User: The target is a PadR family transcriptional regulator from Actinomycetes.

Target sequence: MEPLGRIGGATVDVLEVLLGSDQPRWGLEIIKLTGRPSGSVYPLLDRLERAGWVTSSWDDDSERRGPRRRMYVLTPDGAREAVKVCAKAAGRAGRRTRSTPATRPEVAR

Starting nanobody, numbered sequentially along the chain: QLQLVESGGGLVQAGGSMRLSCAASRNADDYVVGWHRQAPGKQRELVAKILLTLPFYADSVKGRFTISRDNTKNTVYLQMNSLKVEDTAVYYCAAGEDTVRYDYWGQGTQVTVSS

The two are predicted to dock like this:
Amino acid sequence: MEPLGRIGGATVDVLEVLLGSDQPRWGLEIIKLTGRPSGSVYPLLDRLERAGWVTSSWDDDSERRGPRRRMYVLTPDGAREAVKVCAKAAGRAGRRTRSTPATRPEVAR
Amino acid sequence: QLQLVESGGGLVQAGGSMRLSCAASRNADDYVVGWHRQAPGKQRELVAKILLTLPFYADSVKGRFTISRDNTKNTVYLQMNSLKVEDTAVYYCAAGEDTVRYDYWGQGTQVTVSS
């Protein structure tokens, strides 16, 4: 797993969402939960995956036609490093705005 | 391999407090440790989890429950305040290497909140 270098607020927000989730997360769910633009979130997820912090897989619930969902989860090493990043950010920036352990926001199709 | 033992459950009146303990058989600092609960006839649900020092809570318990970790004792605690009848359940401690899957489970401790 490779270090990310500089860590911005959008990175912390995405990592917090993934840490708080009890299931793999669809990219659109991450965008909604972070409140960050898709143009920031998707490139960040790609960087995290290339660096070994997350993995993705396609949702195999695809009996029906339609776009497949790309689902993201922290790797074990990525999770441990994400906690360090998020704990450091919390000590400097004060309270996180999101504090809910993730449940699926809607019924999966 | 990793064994988890819950303790601290019992009977408490609504509005009361209780602390649950989860003792690990060895160092579990690198694991996500979570408290789950299951009421009779209901699905098991995550209540709180902690990874290193970072806690996360279900909406239904936020502000009332606090998860904490004492690494010198290999123990994770769940402090439950302002208990409600709907908090009645068997509470399970669980541990996993990633944030979504728990591989090790305790046997559970009953928490009963009476009105």

Expert: All structures and binding effects here are model predictions, not experimental findings.

User: With Y57V in CDR2 and V100R in CDR3, is binding to the target tightened or loosened?

Expert: Loosened, by the look of the prediction. Neither the start nor this variant settles into a reliable position on the target, so contacts cannot say why. The start remains the running best.

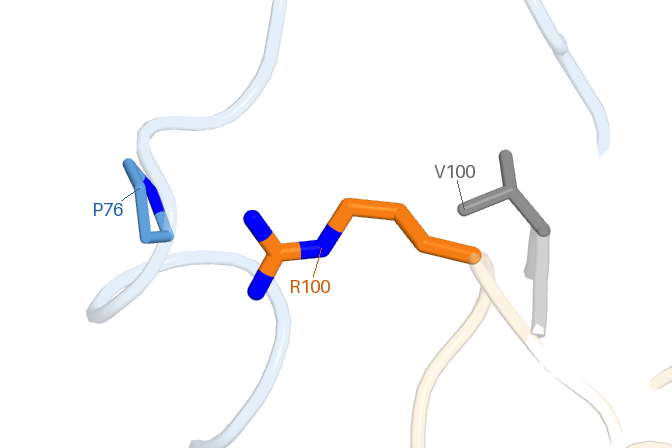
V100R near target P76, with the old binder overlaid on the new pose (old side chain gray, new orange, target residues blue). Here and below, any dashes link polar atoms that lie close in one sampled model; some don't hold up in repeat predictions, and the text doesn't count them.

User: Which better describes the L52G and T99V variant: a stronger binder than the running best, or a weaker one?

Expert: Neither; it is predicted to bind about equally. G52 makes no lasting contact, and V99 only grazes target L18, L19, S21, D22 and A79. Neither replacement is kept.

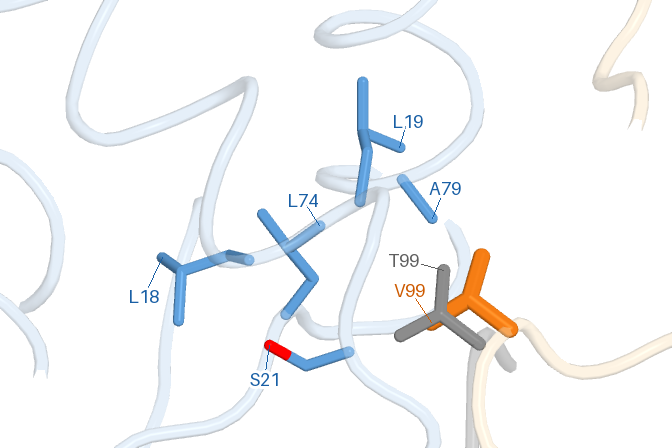
T99V beside target L18, L19, S21, L74 and A79.

User: Would G96E, E97L and R101K tighten or loosen the grip on the target?

Expert: Loosen it, the model suggests. These replacements rearrange CDR3's charges, but the binder's placement stays too uncertain to explain the loss. The start stands.

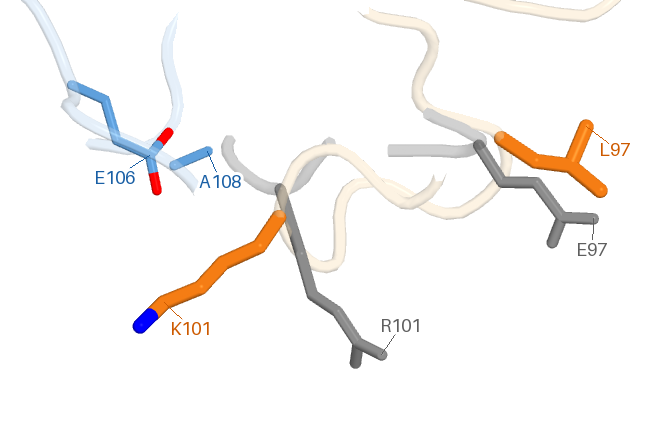
E97L and R101K near target E106 and A108, with the old binder overlaid on the new pose.

User: With L54Y and Y57R, is binding tightened or loosened?

Expert: Seemingly neither, as modelled. Adding a ring at one CDR2 position and trading one for a positive charge at another still yields no clear binding position. Both are dropped.

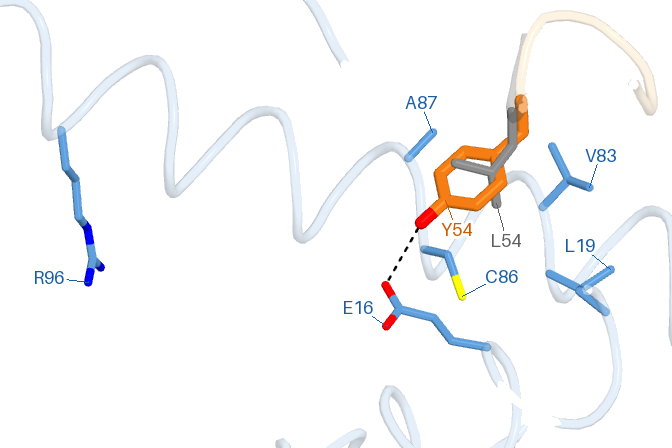
L54Y with target E16, L19, V83, C86, A87 and R96.

User: Is the T53Y and E97L variant a stronger binder or a weaker one?

Expert: A stronger binder, by prediction, and the new running best. Where placement was uncertain, Y53 in CDR2 now rests against target helix residues V83 and A87, and L97 in CDR3 brushes target P76. A ring plausibly covers that nonpolar surface better than threonine, though this round does not separate the two replacements.

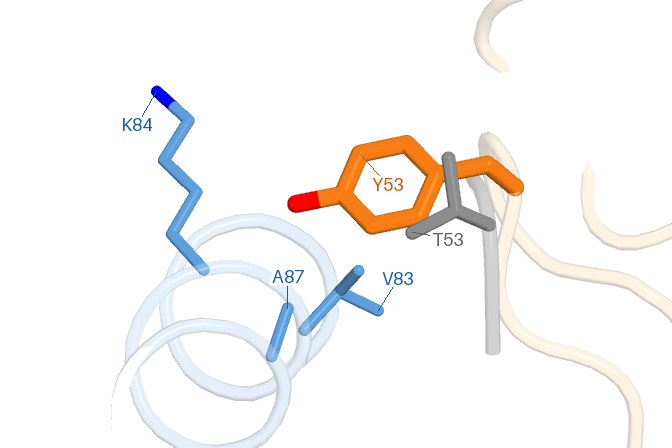
T53Y beside target V83, K84 and A87.

User: Would L51W, F56H and T99M tighten or loosen that design's grip?

Expert: Loosen it greatly, the model predicts. In the running best, L51 lies against target A79 and V83, F56 covers target L19 and G20, and T99 skims the surface near target L18. The variant has no dependable pose and is discarded. Tryptophan or methionine may crowd the interface, and histidine may be too polar.

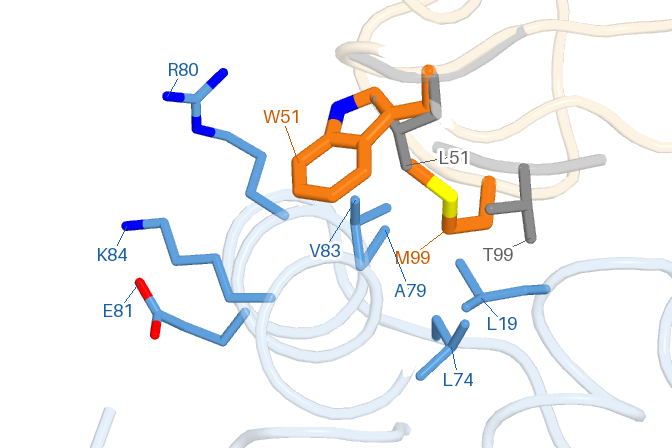
L51W and T99M overlaid on the earlier pose, near target L19, L74, A79 and V83.

User: With F56K and V100H, is binding tightened or loosened?

Expert: Sharply loosened in the prediction, with no clear docking left, so neither is kept. Lysine puts a charge where F56 meets target L19 and G20. Histidine puts a larger, polar ring where V100 nestles against target D22, Q23, P24 and V73. Either could be responsible.

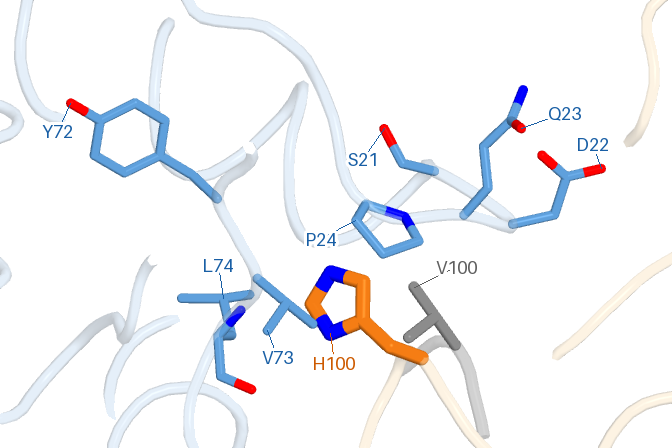
V100H overlaid on the earlier pose, near target D22, Q23, P24 and V73.

User: Which describes the L52W, F56D and L97V variant: stronger or weaker?

Expert: Much weaker, as computed, and the running best holds. L52 normally leans on target V83, F56 on target L19 and G20, and L97 lightly on target P76. The variant cannot be placed reliably. Aspartate seems a poor substitute for a packed ring, but both leucine replacements may also matter.

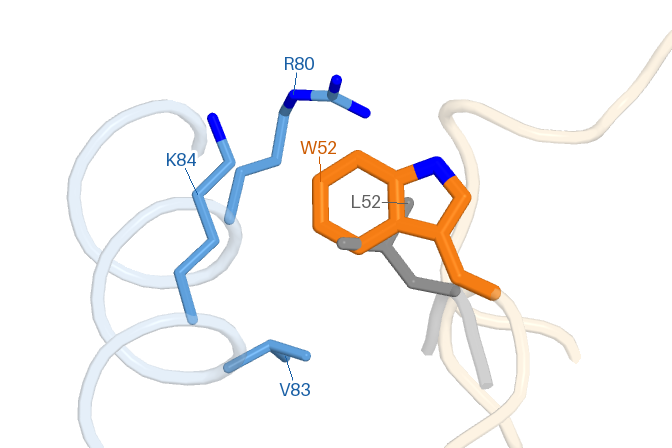
L52W overlaid on the earlier pose, near target R80, V83 and K84.

User: Would D30Q and L51E tighten or loosen the grip?

Expert: Loosen it severely, in the model, and the pose becomes uncertain. D30 in CDR1 only grazes target R80, whereas L51 sits on target A79 and V83. A charge on that nonpolar patch is the likelier cause, though it is not tested alone. Both are dropped.

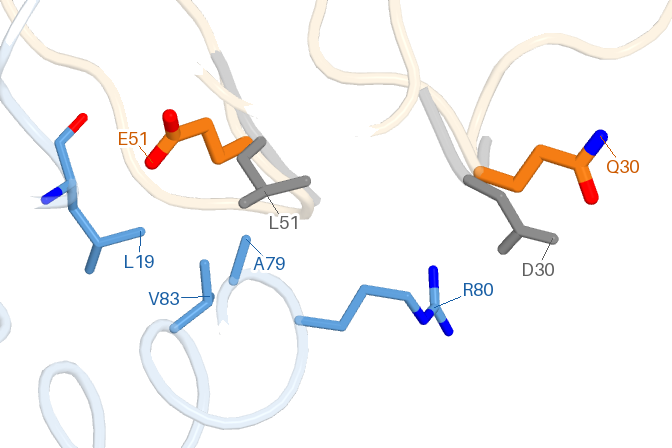
L51E and D30Q overlaid on the earlier pose, near target L19, A79, R80 and V83.

User: With L52I and V100K, is binding tightened or loosened?

Expert: Greatly loosened, going by the prediction, so neither carries forward. No settled pose remains. Isoleucine branches closer to the backbone, which could disturb L52's fit on target V83, and lysine may be too long for V100's place by target P24 and V73.

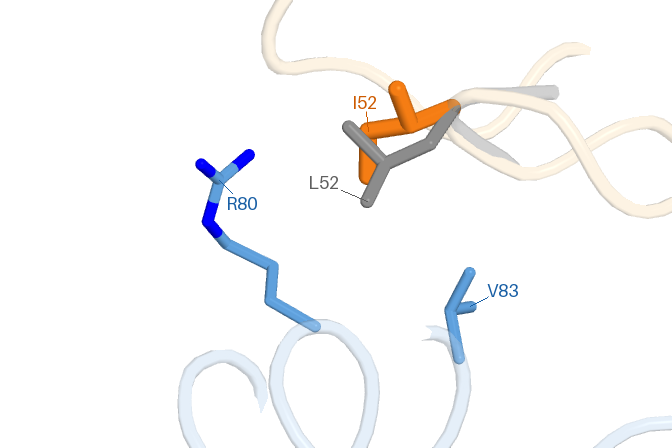
L52I overlaid on the earlier pose, near target R80 and V83.

User: Is the A28V and L54R variant stronger than the running best, or weaker?

Expert: Much stronger, by prediction, and both replacements carry forward. L54 rested on target V83; R54 keeps that contact and adds a salt bridge to target E16. Arginine seems to suit the spot by combining a nonpolar stem with a charged tip. Position 28 in CDR1 has no stable contact before or after, so R54 is the likelier contributor, though not isolated. Binder K49 meanwhile stops packing against target G20.

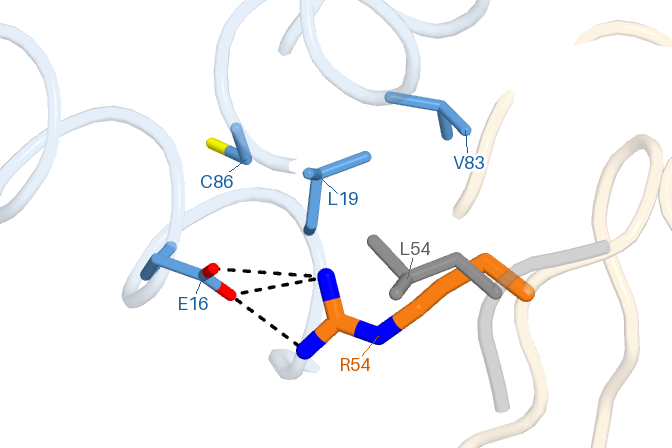
L54R beside target E16, L19, V83 and C86.

User: Would D29E, R101F and Y102W tighten or loosen the grip?

Expert: Tighten it, the model indicates, making this the running best. R101 had no lasting contact, but F101 lies against target P24, and aromatic rings often pair well with proline. Binder positions 29 and 102 make no steady contact in either form, although indirect contributions remain possible.

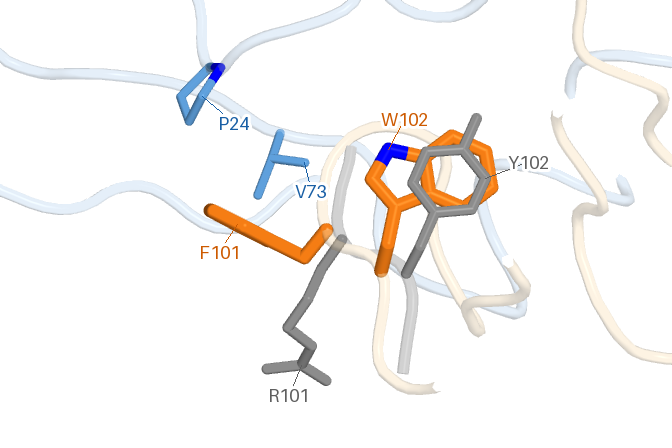
R101F and Y102W with target P24 and V73.

User: With L51D and L97F, is binding tightened or loosened?

Expert: Heavily loosened, as modelled, with no reliable pose, and both are dropped. L51 now contacts target A79, R80 and V83, and L97 sits against target P76. Aspartate probably sacrifices nonpolar packing despite the nearby arginine, while phenylalanine may fit poorly in leucine's space.

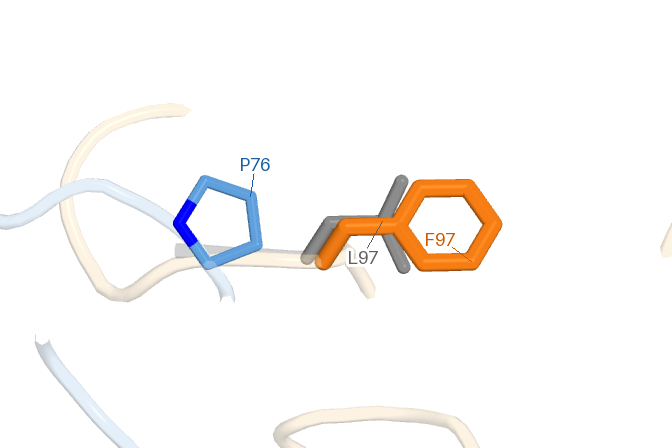
L97F overlaid on the earlier pose, near target P76.

User: Which describes the F56L, A58V and T99K variant: stronger or weaker?

Expert: Far weaker in the prediction, and its placement is unclear, so the running best stays. Leucine may cover target L19 and G20 less well than F56. Lysine brings length and charge where T99 skims target L18, L19, S21, L74 and A79. A58 has no regular contact to lose.

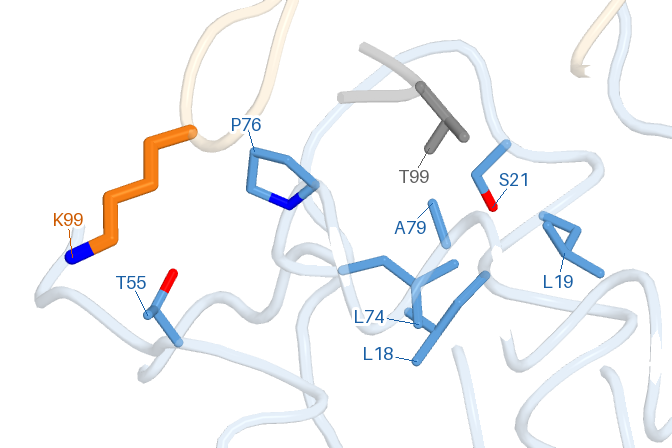
T99K overlaid on the earlier pose, near target L18, L19, L74 and A79.

User: Would L52D, F56W and Y57R tighten or loosen the grip?

Expert: Loosen it drastically, the model predicts, leaving no defined pose. L52 packs against target R80 and V83, which short, charged aspartate probably cannot match. Tryptophan may be oversized for F56's place on target L19 and G20, while Y57 has no consistent contact. None is kept.

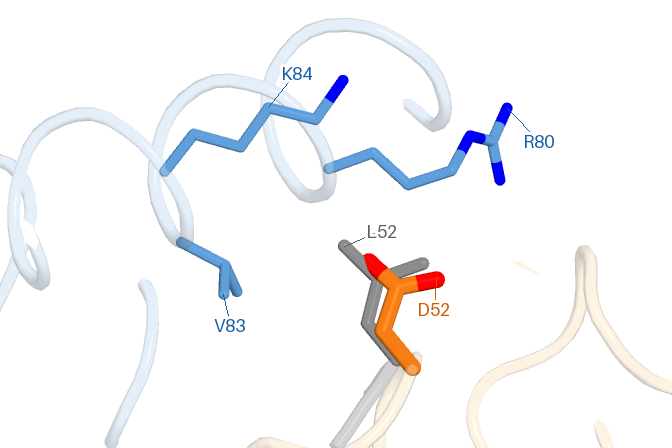
L52D overlaid on the earlier pose, near target R80, V83 and K84.

User: With D30Y and F101I, is binding tightened or loosened?

Expert: Greatly loosened, as computed, and the docking turns uncertain, so both are discarded. D30 makes a backbone hydrogen bond to target R80, which tyrosine might disturb by shifting the loop. Isoleucine removes the ring lying on target P24. This round cannot tell those effects apart.

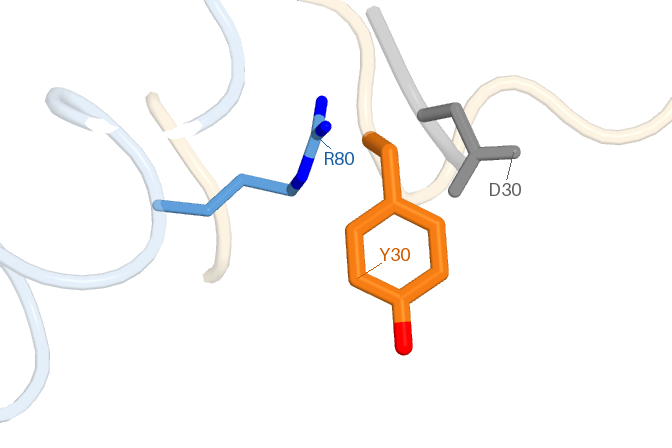
D30Y beside target R80.

User: Is the L51I and V100N variant a stronger binder or a weaker one?

Expert: A weaker one, by prediction, though it stays docked. I51 keeps target A79 and V83 but loses R80. N100 retains valine's contacts and adds a hydrogen bond to the backbone of target Q23. Elsewhere, binder L52 gains target K84, while F101 leaves target P24. The losses apparently outweigh the gains, and neither replacement is kept.

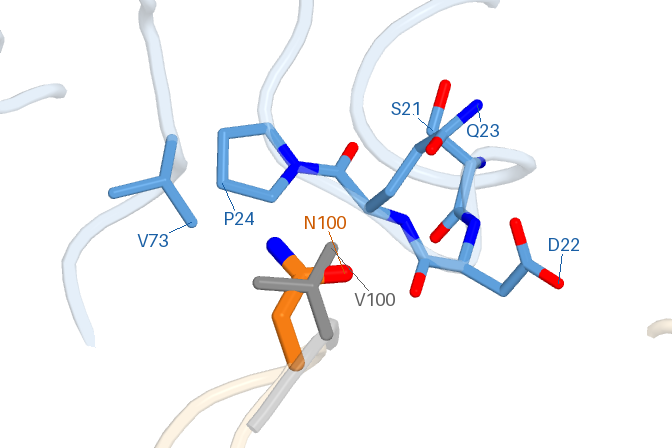
V100N beside target S21, D22, Q23, P24 and V73.

User: Which design comes out best overall?

Expert: The one carrying A28V, D29E, T53Y, L54R, E97L, R101F and Y102W. It is predicted to bind far better than the start, with a confidently modelled interface.

Final sequence: QLQLVESGGGLVQAGGSMRLSCAASRNVEDYVVGWHRQAPGKQRELVAKILLYRPFYADSVKGRFTISRDNTKNTVYLQMNSLKVEDTAVYYCAAGLDTVFWDYWGQGTQVTVSS

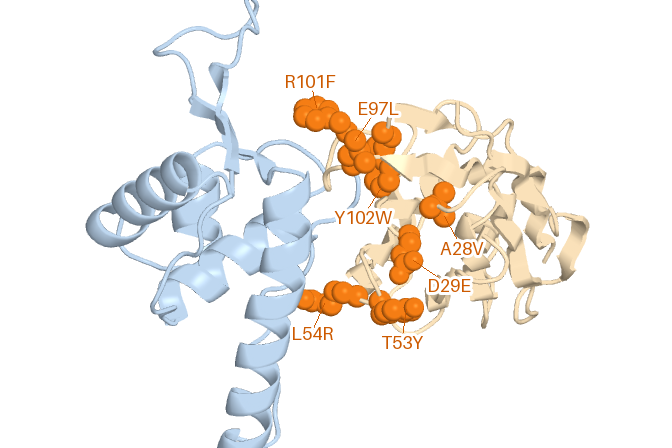
The final complex, with the target pale blue, the binder pale orange and side chains that differ from the start as orange spheres.

User: What does this target want from a binder?

Expert: The predictions favor nonpolar packing supported by a few polar links. In CDR2, that means leucines at 51 and 52 on the target helix around V83, phenylalanine at 56 over target L19 and G20, and arginine at 54 reaching target E16. Binder K49 hydrogen-bonds to the backbone of target L19 and S21. Y53 accompanies the first gain, though it is not among the final contacts.

In CDR3, they favor leucine at 97 on target P76, compact valine at 100 against target D22 to P24 and V73, and phenylalanine at 101 on target P24. Framework L46 on target D22 and the backbone bond from binder D30 to target R80 complete the interface.

They disfavor variants with negative charge at binder 51 or 52, longer side chains at 99 or 100, or any replacement tried at 30 or 56. Even variants with conservative swaps at 51 and 52 fare poorly. Because every round combines replacements, these preferences for individual positions remain inferences.